# Shaping a minibinder for a bacterial cyclic nucleotide-binding protein

The starting design is a helical, 65-residue minibinder that lies across helices and strands of a bacterial cyclic nucleotide-binding domain-containing protein.

Target: MEELSHQLLRTYPLRQPELDLFLSYWKSTNYEKGRHLLREGQVSNYLYFVGSGSVRIYYLKEDKEITEWLTLDNSFFFSIRSFFNRTPSNLSIHLLEPSCIYQLHHDDLMQLCDQYHEIEKLFRRMVTTSLVLSQIRMESIQFETAQQRYHRLLEQSPDILKRVPLSYIASFLGITQETLSRVRNSR

Starting binder: SSDELEKLIRKLGKDYFGHQIMRYLRESVENDDIDEDSPLFKFLKRVFGKRLDDIIERLKKEKNS

Predicted starting complex, target first:
Amino acid sequence: MEELSHQLLRTYPLRQPELDLFLSYWKSTNYEKGRHLLREGQVSNYLYFVGSGSVRIYYLKEDKEITEWLTLDNSFFFSIRSFFNRTPSNLSIHLLEPSCIYQLHHDDLMQLCDQYHEIEKLFRRMVTTSLVLSQIRMESIQFETAQQRYHRLLEQSPDILKRVPLSYIASFLGITQETLSRVRNSR
Amino acid sequence: SSDELEKLIRKLGKDYFGHQIMRYLRESVENDDIDEDSPLFKFLKRVFGKRLDDIIERLKKEKNS
Repeated sequence: MEELSHQLLRTYPLRQPELDLFLSYWKSTNYEKGRHLLREGQVSNYLYFVGSGSVRIYYLKEDKEITEWLTLDNSFFFSIRSFFNRTPSNLSIHLLEPSCIYQLHHDDLMQLCDQYHEIEKLFRRMVTTSLVLSQIRMESIQFETAQQRYHRLLEQSPDILKRVPLSYIASFLGITQETLSRVRNSR
Repeated sequence: SSDELEKLIRKLGKDYFGHQIMRYLRESVENDDIDEDSPLFKFLKRVFGKRLDDIIERLKKEKNS
């Protein structure tokens, strides 16, 4: 809970009573390696936070798993289209190691945002900041080499090579595992 | 300003929500499948206002060029 609290306060400085109220709706569970939090075809009912652990988000394209996202400790995640629109997800969410997961139900989040302006500001700021950063990053990625994308990933998640199978990292970067091995060893 | 830029740069790798939003918008434009009545679109419109319109317009120009 301390990790979640710290990350929420970094997003928006809620006063203690509102923070305590918001935290009271989050439920924590310790999951074993390999657990799916969401499978393709299910409706995504939760906003998630990983306090400790590693999370792979993927979809199927031509019967092949494509890793859309990898994240480690202290990160929020979900299947945003499914979560908001209440439709089956095209994404699956999968834990790559024993993980402490906090989850907040869709209905509770919507109700809290409707009732508490400061909680709505927090959620809006989380999304706004993320979109601006994503827009800038997408423009940069068009011109980045595989080596540059790999090094940026290491800066963000220094432990990722120890915690995530190389095949999932390669899939996330959009390259083959052989290409990734060359990038790790080359200049 | 300088501090804000540094904070922005530091967050580049943790923008998963933005990544999913951009994917959603790009796919919706590609498929001519923007549903302005959907809860996600309404949420994004409320949060981003004209910035959302600008992003969509840019994506449409990319599709047509």

The binder's second helix supplies most contacts: F17 rests against target F76, F78 and M126, while R23 and E27 form salt bridges with target E68 and R81. Its third helix brings L40, F43 and F48 against a largely hydrophobic patch.

All structures and binding effects here are computed, not measured. Each mutant is compared with the baseline, the best design so far.

## S to E at position 38, L to N at position 40

Which way does binding move?

Prediction: Downward, and the baseline stays. Binder S38 only grazes target N85, but L40 nestles against target I80, R81 and F84. The mutant has no reliable pose. Polar asparagine plausibly suits that patch poorly, though neither mutation is isolated.

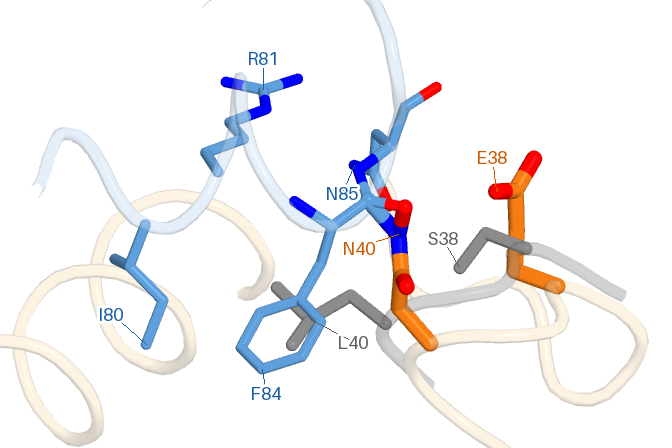
L to N at 40 and S to E at 38, near target I80, R81, F84 and N85, with old side chains gray, new ones orange and target residues blue. Each close-up shows one of several predicted models, with close polar atoms joined by dashes; the text follows the consensus of the predictions, so the two can differ.

## D to V at position 15, Y to N at position 16

Would this mutant be preferred over the baseline?

Prediction: Yes, it binds far better and becomes the baseline. Binder D15 touches only target S130, whereas valine adds target F76, M126 and T129, a mostly nonpolar surface likely to favor an uncharged side chain. Binder N16 keeps target W69 but gives up tyrosine's contacts with I57, F77 and E68. This pair alone cannot apportion the credit.

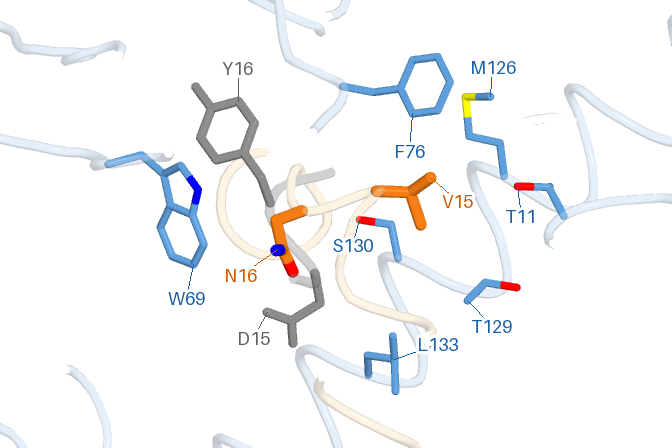
D to V at 15 and Y to N at 16, near target W69, F76, M126 and S130.

## V to I at position 15, Q to R at position 20

Could these mutations tighten the hold?

Prediction: No, the hold is much looser. Binder I15 reaches target T11 but loses T129 and S130. Binder R20 gains a salt bridge to target E68, yet loses glutamine's packing and its hydrogen bond to the target I80 backbone. Either larger side chain may fit badly.

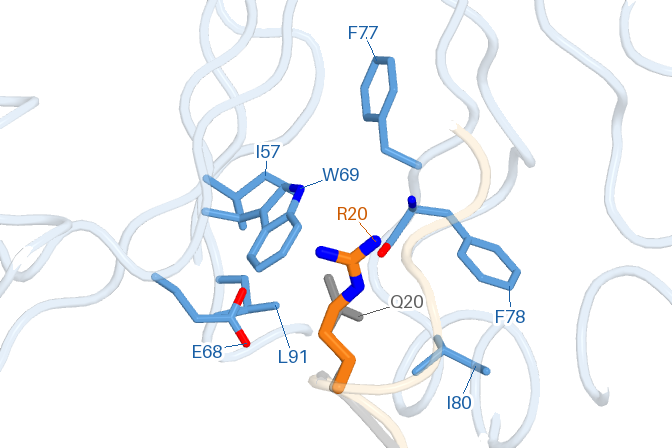
Q to R at 20, near target E68, F78, I80 and L91.

## L to G at position 12, L to N at position 40

In which direction does binding change?

Prediction: Sharply downward. Binder L12 lies against target L133, and glycine removes that side chain while tending to destabilize helices. Again no dependable pose emerges. Asparagine at 40 is the shared suspect, without proof.

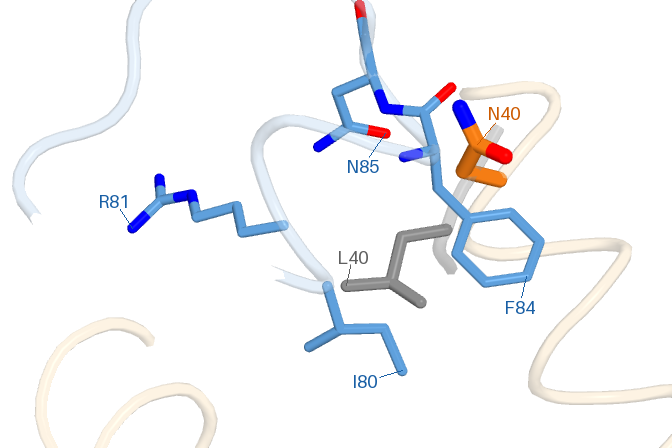
L to N at 40, overlaid on the earlier pose, near target I80, R81, F84 and N85.

## E to F at position 6, R to L at position 10

Does this mutant engage the target better?

Prediction: Neither binds better, so the baseline stays. Binder position 6 trades a salt bridge with target R137 for packing against R152 and Q156. Binder position 10 leaves target Q156 and just brushes the target's own R10. These contacts seem exchangeable.

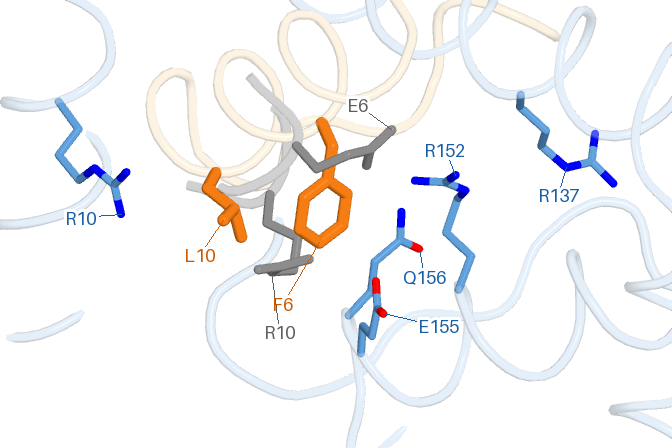
E to F at 6 and R to L at 10, near target R10, R137, R152 and Q156.

## R to Y at position 26, I to M at position 55

Might the grip tighten here?

Prediction: No, it stays similar. Binder position 26 loses a glancing contact with target M138, and position 55 shifts from target Q135 to L131. Both are probably peripheral.

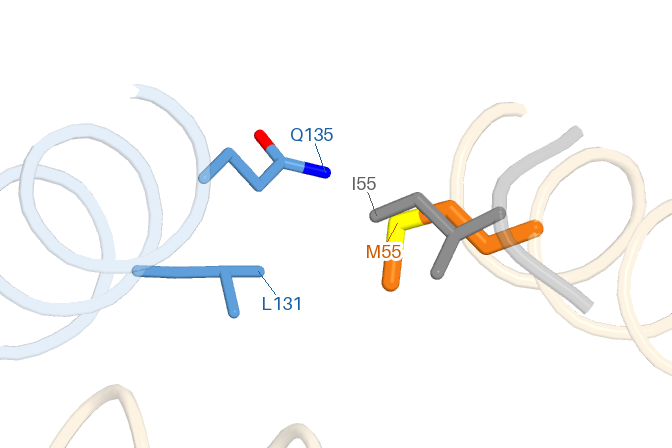
I to M at 55, near target L131 and Q135.

## V to F at position 47

Does binding rise or fall?

Prediction: It falls. Valine and phenylalanine both lean on target R124, so the ring finds no new partner. Binder F17 loses touch with target S130, but the contacts offer no clear explanation.

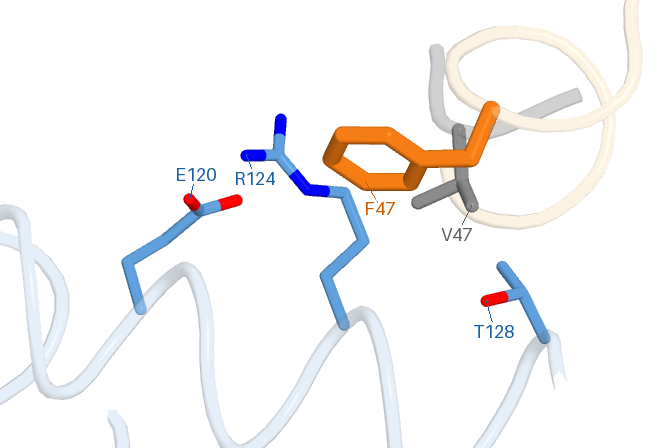
V to F at 47, near target E120, R124 and T128.

## K to E at position 11, V to D at position 15

Would this pair be preferred?

Prediction: No, the two designs are about level. Binder E11 replaces a backbone hydrogen bond to target R10 with a salt bridge. Binder D15 hydrogen-bonds to target S130 but sheds valine's packing. A gain may be offsetting a loss.

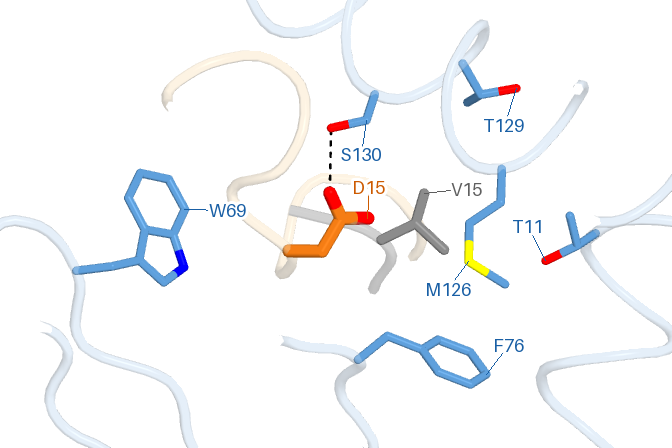
V to D at 15, near target F76, M126, T129 and S130.

## R to Y at position 23, F to K at position 43

Could this give a firmer hold?

Prediction: No, a far weaker one, with no trustworthy pose. In the baseline, binder R23 rests on target Y59, and binder F43 sits among target F84, F123 and V127. Burying a charged lysine there is probably costly, though the tyrosine may contribute.

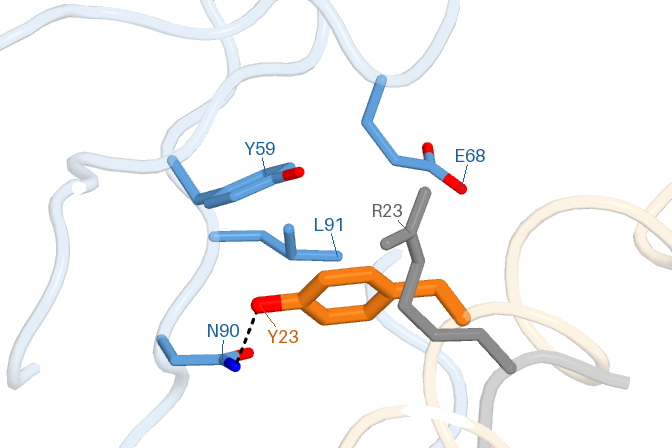
R to Y at 23, near target Y59, E68, N90 and L91.

## E to V at position 6, G to A at position 18

Where does binding go?

Prediction: Steeply down. Binder V6 loses the bridge to target R137, a loss tolerated with phenylalanine. Binder G18 hydrogen-bonds through its backbone to target S130; alanine loses that bond and presses against S130, L131 and S134. Crowding is the likelier cause.

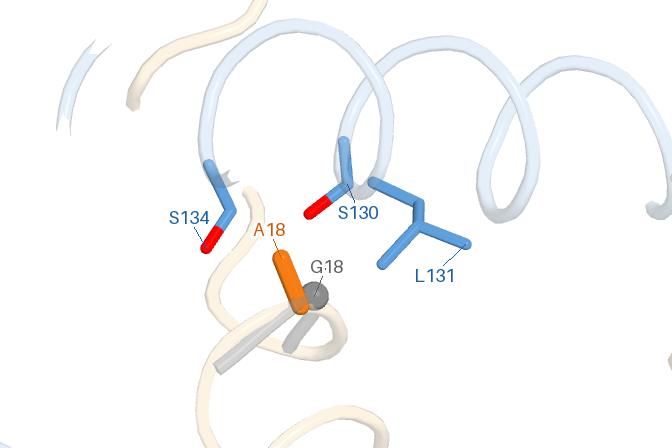
G to A at 18, near target S130, L131 and S134.

## V to D at position 15

Is this single mutant preferable?

Prediction: No, the baseline binds better. Aspartate hydrogen-bonds to target S130 but abandons F76, M126 and T129. This reversal isolates valine's benefit, which probably comes from nonpolar packing.

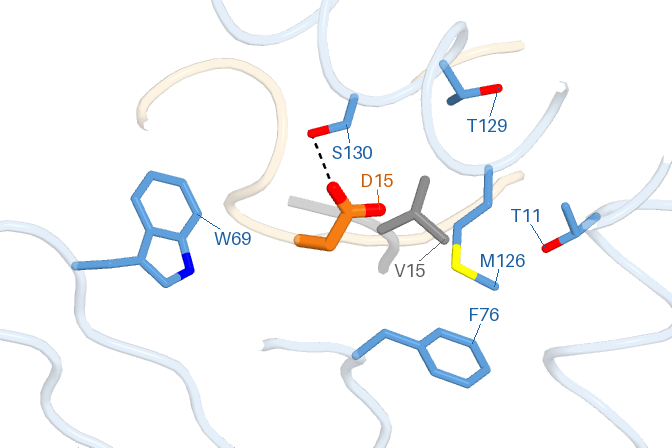
V to D at 15, near target F76, M126, T129 and S130.

## K to E at position 11, R to K at position 26

Does the binder hold on more tightly?

Prediction: No, about equally. Binder E11 again pairs with target R10, while K26 has no lasting contact. Binder E6 loses its bridge to target R137, and the new charge pair brings no net gain.

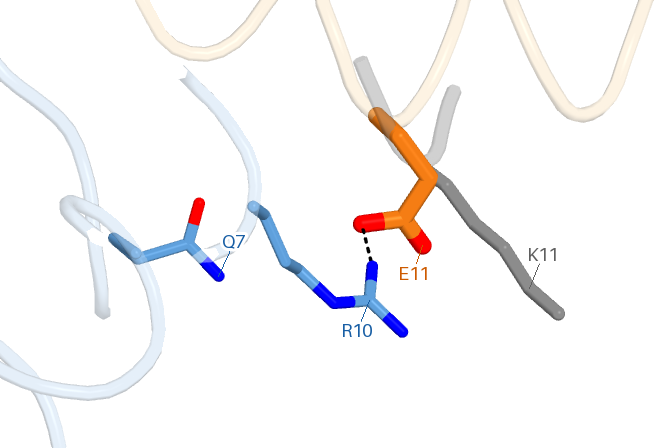
K to E at 11, near target Q7 and R10.

## D to E at position 3, N to G at position 16

Which way does binding shift?

Prediction: Neither way. Binder position 3 stays clear of the target. Position 16 exchanges packing on target W69 for a backbone hydrogen bond with F76, suggesting that the asparagine side chain is dispensable.

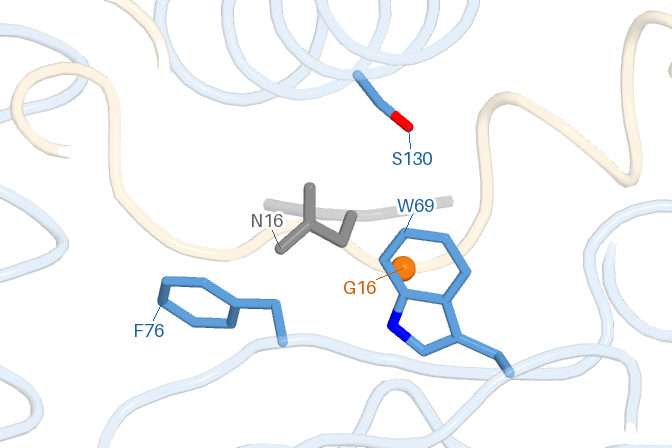
N to G at 16, near target W69, F76 and S130.

## K to F at position 14

Would this mutant be favored?

Prediction: Yes, it binds better and becomes the baseline. Lysine lies against target S75, with a backbone hydrogen bond to F76. Phenylalanine instead settles among target T11, F76, M126, T129 and S130, largely the patch binder V15 occupied, while binder G13 takes over the backbone bond. The ring probably covers this surface more fully.

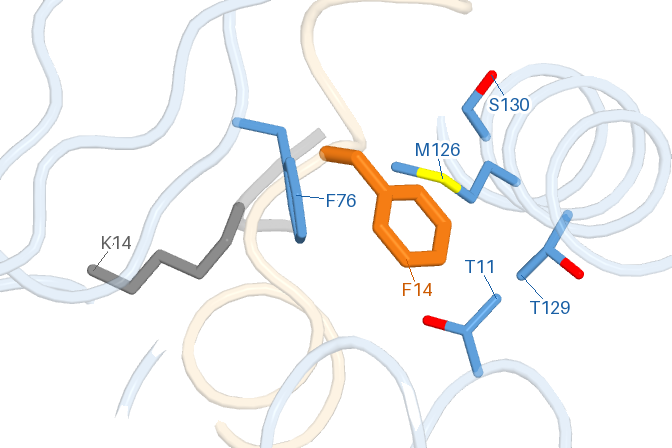
K to F at 14, with the old binder overlaid on the new pose, near target T11, F76, M126, T129 and S130.

## G to K at position 18

Could lysine strengthen the hold?

Prediction: No, it loosens greatly. Like alanine, lysine pushes against target S130 and L131 and loses the backbone hydrogen bond. As a lone mutation, it supports the inference that this spot lacks room for a side chain.

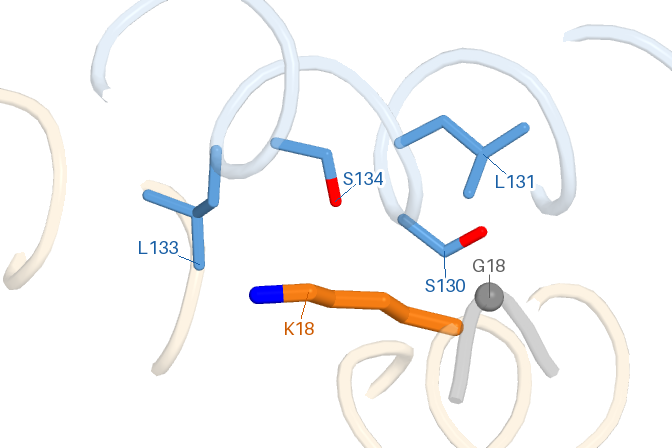
G to K at 18, near target S130, L131, L133 and S134.

## S to E at position 38, V to F at position 47

Does binding move up or down?

Prediction: It barely moves, and the baseline stays. Binder E38 makes fuller contact with target N85, while F47 keeps target R124 but loses T128. Either the glutamate or the changed baseline could explain why the ring is now tolerated.

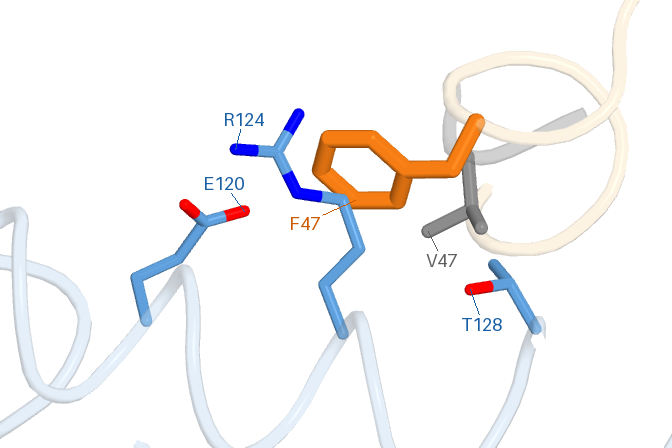
V to F at 47, near target E120, R124 and T128.

## What this target wants

The best design carries K to F at position 14, D to V at position 15 and Y to N at position 16. It is predicted to bind far better than the start, with a confidently modelled interface.

Final binder: SSDELEKLIRKLGFVNFGHQIMRYLRESVENDDIDEDSPLFKFLKRVFGKRLDDIIERLKKEKNS

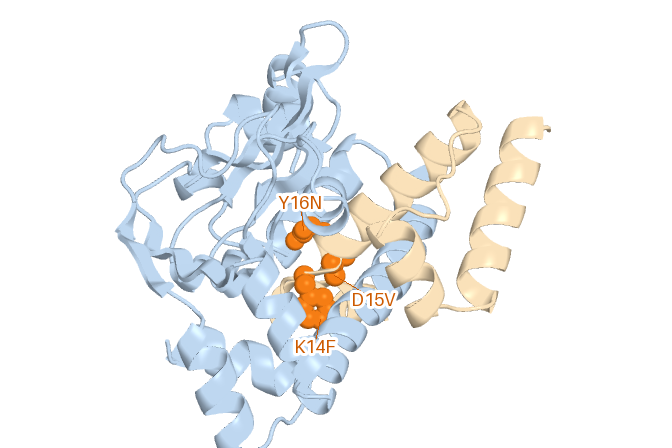
The final complex, with the target pale blue, the binder pale orange and side chains differing from the start as orange spheres.

The predictions favor nonpolar cover for target F76, M126 and T129, supplied by binder F14, with V15 now beside target W69 and L133. They favor glycine at binder position 18, close against target S130. Binder F17, never mutated, also rests on the F76 region.

Evidence from paired mutations, which is less certain, favors keeping binder Q20 for hydrogen bonds to the target backbone, and hydrophobic L40 and F43 around target F84. Binder positions 3, 11, 16, 26 and 55 appear more forgiving.

The predictions argue against side chains at 18, aspartate at 15 and probably polar residues at 40 or 43. Extra bulk at 47 earns nothing, and a new salt bridge does not by itself promise better binding.